# Variants of a helical minibinder against the sulfur carrier protein CysO

The binder covers a surface of CysO, from Chloroflexota, where short helical segments, loops and the C-terminal stretch come together. Exposed hydrophobic side chains lie there beside a polar, partly acidic rim. The 94-residue minibinder meets this surface mainly through its second and third helices.

Target sequence: MAKVRLAPVLRSFAGGSKIVNAQGDTLGALLTNLYQSYPSLKEQIQPEQELSRFVNVYVDDQDVRYLQGLETPVSESATVTLLPAMAGGR

Starting binder sequence: GPLPLPPVPESVLKALSPEEREDVLIGAAYFKQLAEALKKSKNPDIRRSIINLMANIIGMVRDIAEEAELSEDDKRTLKAIADIAEIILEEVKQ

The two are predicted to dock like this:
């Protein structure tokens, strides 16, 4: 299972957890798996079909917007990080 | 017009742990950005997401105010800032 690390402002949507586990070979599949355990995260991360512009998603240390987005491969040893999307980047 | 969110006083920031300080500073900046986005957003799903994120930041700051090793005055200051943030949220989500 990959680890999903949550910024503090997102943790209450996952019961207060800083890190949770999720399964999926791509970011999209992993996020779908994550939402089964934490439905409130879906409303923040994907209120529509695309990733919210108010949340940044990293696979390891790389912003998925510069990779393959929801199709980005995720290994079992990867860390997916969910951060606030801020002006001036991360 | 809408109330501006007051900055957290430097003395309060220095009294927080480094992690708590970072969370408060990032939360405040994110809150301001989200408030501006909410004023401009018309899509109901996007609006609901923004409102939920703003509300969660307010809750996080209140939790820090309760849990941090702060003087009663500093706790009161953080709680007052969170209360102002809640007023801003109610105003902007109209």
């Amino acid at each position: 299972m990959a680890k999903v690390r949550l910024a503090p402002v997102l943790r209450s949507f996952a019961g207060g957890s800083k890190i949770v586990n999720a399964q999926g070979d791509t970011l999209g599949a992993l996020l779908t798996n994550l939402y089964q355990s934490y439905p409130s995260l879906k409303e923040q991360i994907q209120p529509e079909q695309e990733l919210s512009r108010f949340v940044n998603v990293y696979v390891d240390d790389q912003d998925v917007r510069y990779l393959q987005g929801l199709e980005t491969p995720v290994s079992e040893s990867a860390t997916v990080t969910l951060l606030p999307a801020m002006a001036g980047g991360r | 017009g809408p109330l501006p969110l007051p900055p957290v006083p430097e003395s309060v920031l220095k009294a927080l742990s480094p992690e708590e300080r970072e969370d408060v500073l990032i939360g405040a900046a994110y809150f301001k950005q989200l408030a501006e986005a909410l004023k401009k957003s018309k899509n109901p799903d996007i609006r609901r997401s923004i409102i939920n994120l703003m509300a969660n930041i307010i809750g996080m700051v209140r939790d820090i105010a309760e849990e941090a090793e702060l003087s009663e005055d500093d706790k009161r200051t953080l709680k007052a800032i969170a209360d102002i943030a809640e007023i801003i949220l109610e105003e902007v989500k109209q």

All structures and outcomes here are computed, not measured, and real binding may differ. Each variant carries one or more swaps in the binder and is compared with the template, the best design up to that point.

## The target's Val9 patch and Pro47–Glu48 loop

Variant 1, p.Asn56Ser, changes a helix 3 residue that rests against target Phe13 and hydrogen-bonds to target Ser12 and the Val9 backbone. Predicted binding is much stronger, and the variant becomes the template. Serine keeps the same partners, which suggests that a shorter polar side chain satisfies them with less crowding.

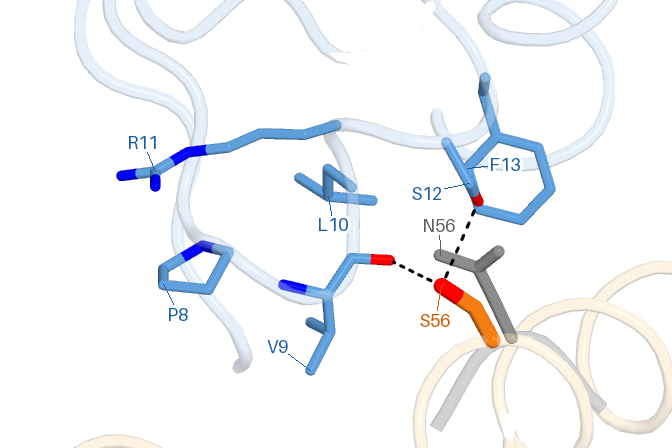
The p.Asn56Ser swap beside target Pro8 through Phe13, with the old side chain in gray, the new one in orange and target residues in blue. Dashes in these pictures mark polar contacts in a single prediction; some don't hold up in repeat predictions, and the text doesn't count them.

Variant 2 is p.Asp23Asn + p.Tyr30Gly, both on helix 2. Binder Asp23 touches target Pro8, while Tyr30 lies against target Val9, Pro84 and Met86 and hydrogen-bonds to the Phe54 backbone. The pair is predicted to diminish binding greatly. Neither new residue holds a steady contact, and the binder sits differently. Loss of the aromatic ring is the likelier cause, although the swaps are not separated.

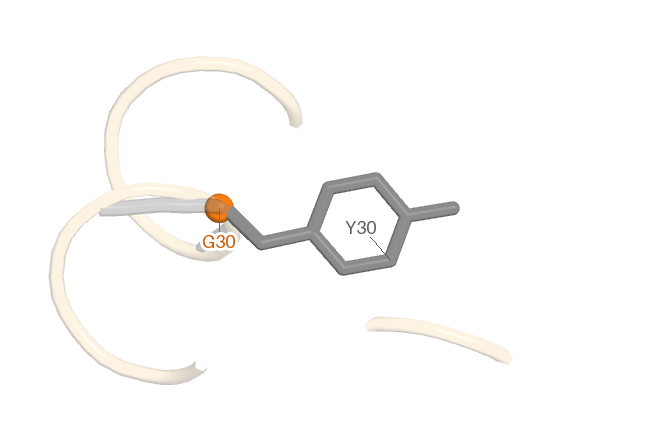
The p.Tyr30Gly site, with the old binder laid onto the new pose and no target residue near enough to draw.

In variant 3, p.Asp45Asn + p.Arg76Thr replaces a helix 3 aspartate that grazes target Pro47 and a helix 4 arginine with no steady target contact. Predicted binding is stronger, and both swaps are carried forward. Asn45 settles against Pro47 and hydrogen-bonds to target Glu48, which loses its bond to binder Asn43. Thr76 stays out of contact. Removing a negative charge beside Glu48 plausibly helps, but neither swap is tested alone.

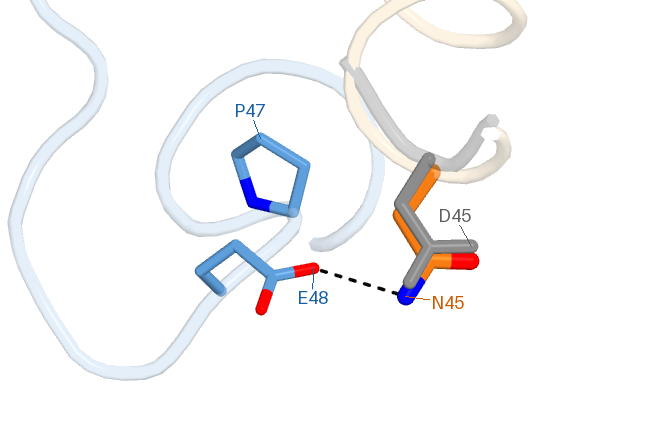
The p.Asp45Asn swap next to target Pro47 and Glu48.

Variant 4 combines p.Tyr30Asn + p.Gln33Trp + p.Ser49His. One turn from Tyr30 and its hydrophobic partners, binder Gln33 touches target Met86 and bonds to the Ala85 and Ala87 backbone. Binder Ser49 meets target Pro47 and bonds to Gln44 and the Glu43 backbone. Predicted binding is far weaker. Asn30 makes only a backbone bond to Ala85, Trp33 trades hydrogen bonds for broader packing, and His49 keeps the serine's partners while adding target Ser52. The added bulk apparently cannot replace what the tyrosine and glutamine supply.

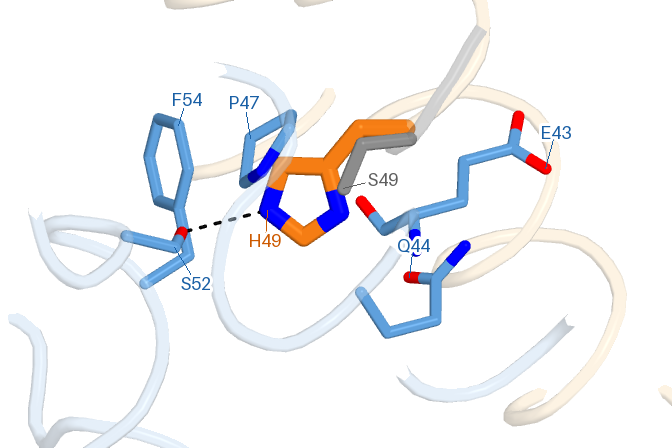
The p.Ser49His swap among target Glu43, Gln44, Pro47, Ser52 and Phe54.

Variant 5, p.Ala29Glu + p.Asn45Lys, alters an alanine that brushes target Met86 and the asparagine bonded to target Glu48. Predicted binding is essentially unchanged, so the template stays. Glu29 leans on Met86, and Lys45 keeps target Pro47 while the Glu48 bond returns to binder Asn43. Binder Gln33 loses its bond to target Ala85. The hydrogen bond from position 45 therefore seems dispensable.

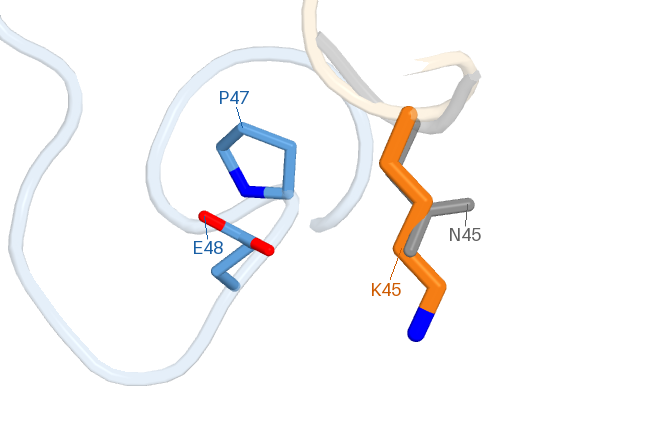
The p.Asn45Lys swap beside target Pro47 and Glu48.

## Around target Phe54 and Phe13

Variant 6 makes the single swap p.Ile50Phe on helix 3, where isoleucine sits against target Phe54. This is predicted to diminish binding sharply. No reliable pose emerges, so new contacts cannot be assigned. A rigid ring may be too large for a space shared with binder Leu34 and Ala37.

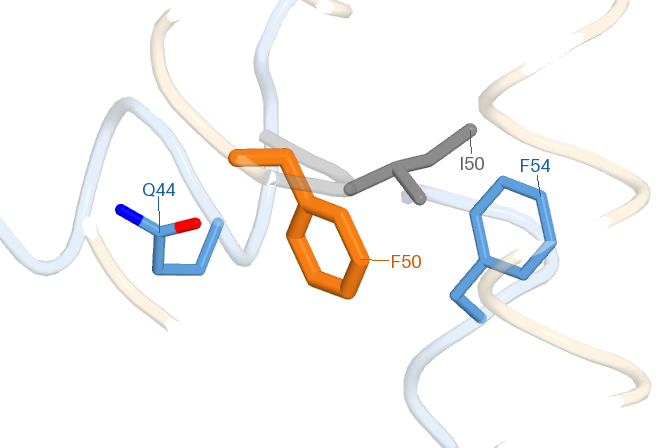
The p.Ile50Phe variant laid onto the earlier design's pose, with target Gln44 and Phe54.

Variant 7, p.Ser56Pro, replaces the serine bonded to target Ser12 and the Val9 backbone. Predicted binding is much weaker. Proline touches target Val9 and Phe13 but forms neither bond. Elsewhere, binder Ser49 and Asn52 lose their bonds to target Gln44 and Glu43, respectively, and binder Asp23 leaves target Pro8. Proline lacks both a hydroxyl and a backbone NH, so it probably distorts helix 3 as well as removing polar contacts.

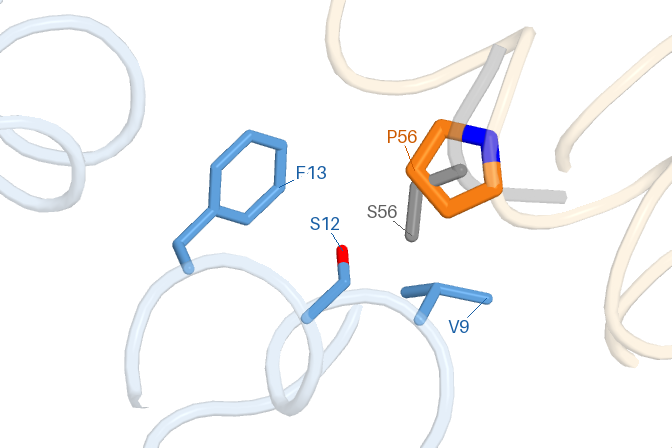
The p.Ser56Pro swap facing target Val9, Ser12 and Phe13.

In variant 8, p.Leu34Phe + p.Ile46Val enlarges a residue touching target Phe54 and shortens one touching target Pro47. Together they are predicted to diminish binding greatly. Phe34 still meets Phe54, but Val46 only skims the target. Binder Tyr30 shifts toward target Pro84 and Ala85, giving up Val9 and its bond to the Phe54 backbone. The new ring may displace the tyrosine, though looser packing at position 46 could also contribute.

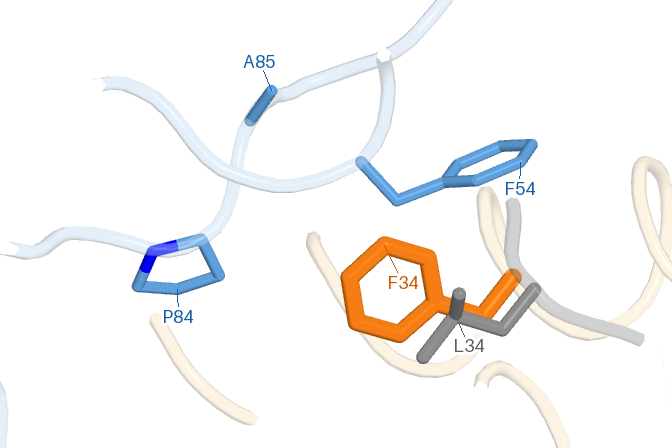
The p.Leu34Phe swap near target Phe54, Pro84 and Ala85.

## Binder helix 2 and the target's C-terminal stretch

Variant 9, p.Tyr30Arg, changes only the tyrosine that spans target Val9, Phe54, Pro84 and Met86. Far weaker predicted binding follows. Arginine runs along target Pro84 to Met86 and bonds to the Ala85 backbone, but it misses Val9 and Phe54, and binder Gln33 loses its hold on the C-terminal stretch. Despite new contacts at the rim, a flexible, charged chain appears to be a poor substitute for a flat ring on this hydrophobic patch.

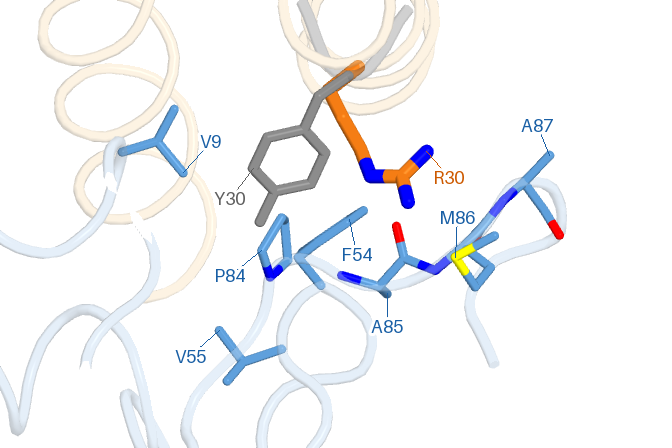
The p.Tyr30Arg swap with target Val9, Phe54, Val55 and Pro84 through Ala87.

Variant 10 is p.Asp23Tyr + p.Ile26Lys + p.Ser71Asp. Binder Asp23 contacts target Pro8, Ile26 lightly touches target Pro84 and Met86, and loop residue Ser71 has no steady partner on the target. Predicted binding is weaker. Tyr23 retains Pro8, Lys26 lies along Met86, and Asp71 remains out of contact. Binder Ile46 and Met60, however, lose target Pro47 and Pro8, respectively. This hints at a small shift of the binder that cannot be traced to one swap.

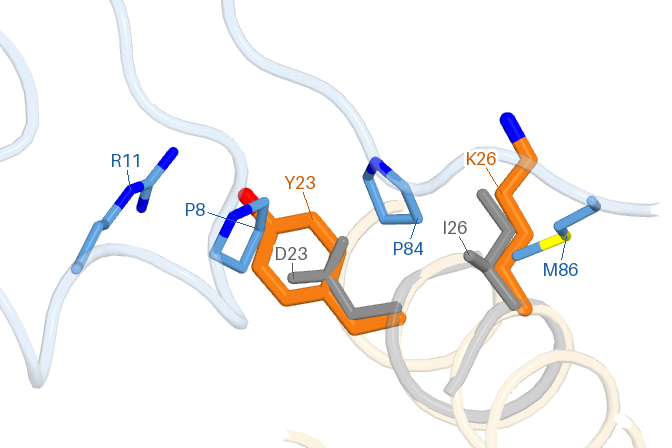
The p.Asp23Tyr and p.Ile26Lys swaps near target Pro8, Arg11, Pro84 and Met86.

Variant 11, p.Ala28Val + p.Tyr30Leu + p.Asn45Lys, changes an alanine with no steady target contact, the tyrosine bonded to target Phe54 and the asparagine bonded to target Glu48. The combination is predicted to diminish binding severely. Val28 makes no contact, Leu30 just reaches target Pro84 and Ala85, and Lys45 grazes target Pro47. Binder Gln33 also loosens. Since Lys45 is tolerated in variant 5, suspicion falls mainly on the leucine.

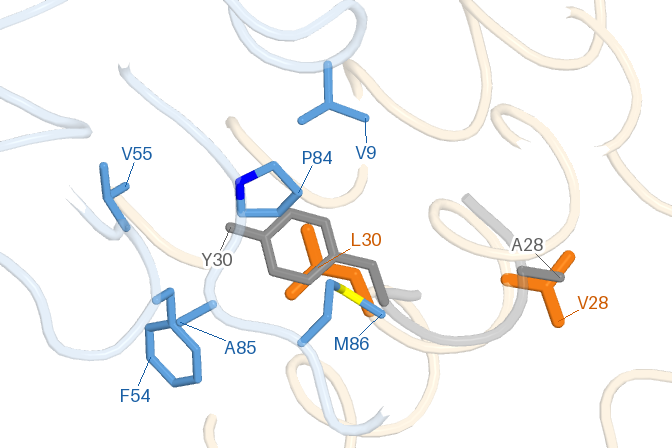
The p.Tyr30Leu and p.Ala28Val swaps with target Val9, Phe54, Val55 and Pro84 through Met86.

Variant 12, p.Asp23Phe + p.Ala37Tyr, puts rings where aspartate touches target Pro8 and alanine touches target Phe54. Predicted binding is much weaker. The binder adopts another pose, in which neither ring steadily contacts the target. A tyrosine probably cannot fit where a methyl group meets Phe54, although an effect of Phe23 is not excluded.

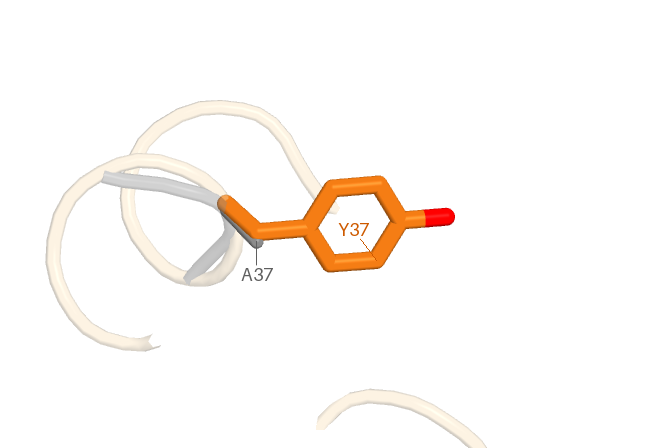
The p.Ala37Tyr site, with the old binder laid onto the new pose and no target residue within drawing range.

## The polar rim and the hydrophobic centre

In variant 13, p.Asn43Thr + p.Ser49Arg replaces a loop asparagine that brushes target Glu48 and the serine tucked against target Glu43, Gln44 and Pro47. The swaps are predicted to diminish binding greatly, and the binder can no longer be placed with confidence. No contacts are available to explain this, but arginine may be too long for the serine's niche.

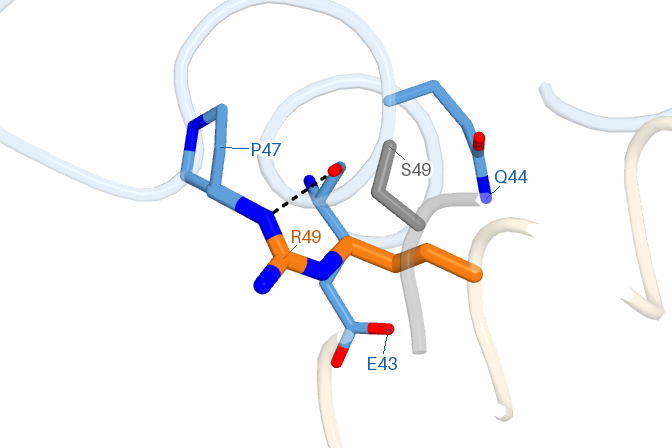
The p.Ser49Arg swap with target Glu43, Gln44 and Pro47.

Variant 14 carries p.Tyr30Leu alone, removing the ring that lies on target Val9, Pro84 and Met86. Predicted binding is far weaker. Leucine keeps only Met86 and has no hydroxyl to offer the target's Phe54 backbone, while binder Gln33 loses its bond to target Ala85. Hydrophobicity seems insufficient without the tyrosine's reach and polar tip, and this swap could by itself account for variant 11.

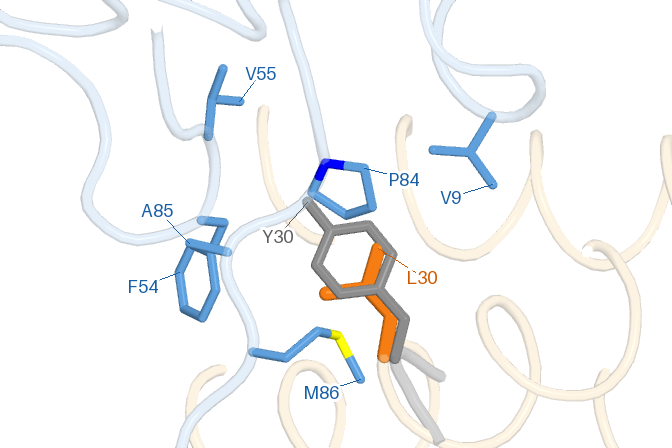
The p.Tyr30Leu swap facing target Val9, Phe54, Val55 and Pro84 through Met86.

Variant 15, p.Tyr30Leu + p.Asn52Leu, pairs the same swap with one at a helix 3 asparagine that touches target Phe13 and bonds to target Glu43. Again, predicted binding is much weaker than the template's. Leu30 makes only glancing contacts, and Leu52 keeps Phe13 without the hydrogen bond. A new salt bridge from binder Arg48 to Glu43 evidently does not compensate. Because Leu30 alone is so costly, the effect of Leu52 remains unclear.

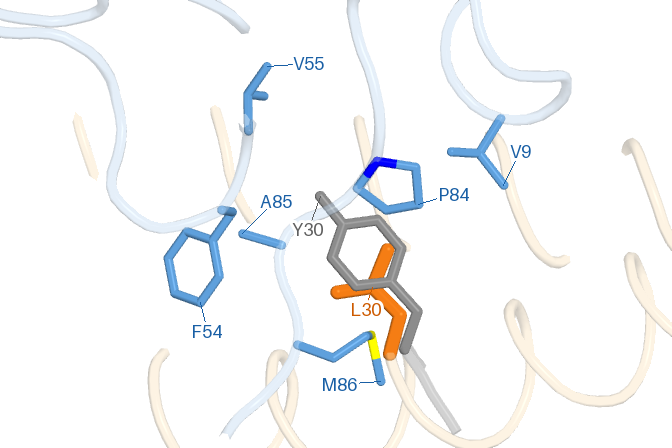
The p.Tyr30Leu swap in this variant, beside target Val9, Phe54, Val55 and Pro84 through Met86.

Variant 16 is p.Ser41Glu + p.Asn45Lys + p.Ile57Ala. Binder Ser41 lies in a loop with no steady target contact, Asn45 engages target Pro47 and Glu48, and Ile57 rests on target Val9. The set is predicted to boost binding, and the variant becomes the template. Glu41 forms a salt bridge with target Arg53, while Lys45 and Ala57 only lightly touch the former partners. The new charge pair is a plausible source of the gain, but no variant isolates it.

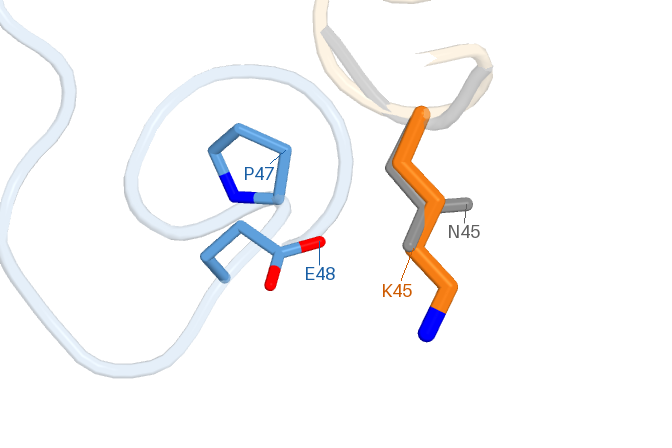
The p.Asn45Lys swap alongside target Pro47 and Glu48.

## The interface as a whole

Variant 16 is the best design of the series, with a confidently modelled interface and far stronger predicted binding than the start. It differs from the start by p.Ser41Glu + p.Asp45Lys + p.Asn56Ser + p.Ile57Ala + p.Arg76Thr.

Final binder sequence: GPLPLPPVPESVLKALSPEEREDVLIGAAYFKQLAEALKKEKNPKIRRSIINLMASAIGMVRDIAEEAELSEDDKTTLKAIADIAEIILEEVKQ

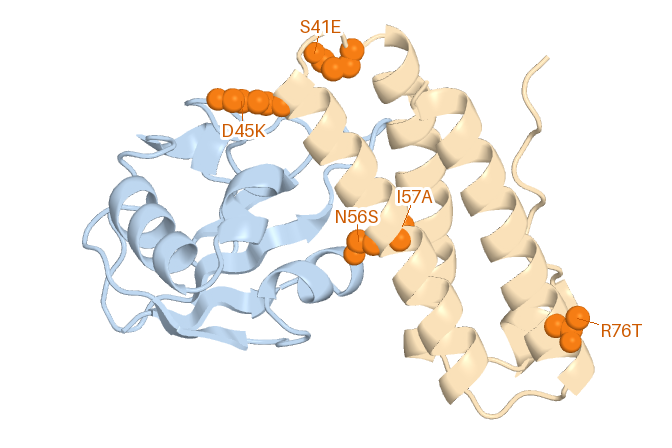
The final complex, with the target in pale blue, the binder in pale orange and side chains that differ from the start as orange spheres.

The predictions favor a binder with tyrosine at position 30, covering target Val9, Pro84 and Met86 and bonding to the Phe54 backbone, while binder Gln33 holds the C-terminal backbone nearby. Target Phe54 is best surrounded by aliphatic side chains, here binder Leu34, Ala37 and Ile50. Position 56 favors a small hydrogen-bonding residue, and serine there gives the only gain traced to a single swap. Binder Asp23, Ile46, Leu53 and Met60 complete the packing.

At the rim, the favored design keeps binder Ser49 and Asn52 bonded to the target's Glu43–Gln44 segment. On less direct evidence, the predictions also favor an acid at position 41, opposite target Arg53, and a neutral or positive residue at position 45, near target Glu48. They argue against replacing Tyr30, crowding target Phe54 with aromatic rings, placing proline at position 56 and, more tentatively, putting long or bulky side chains at position 49.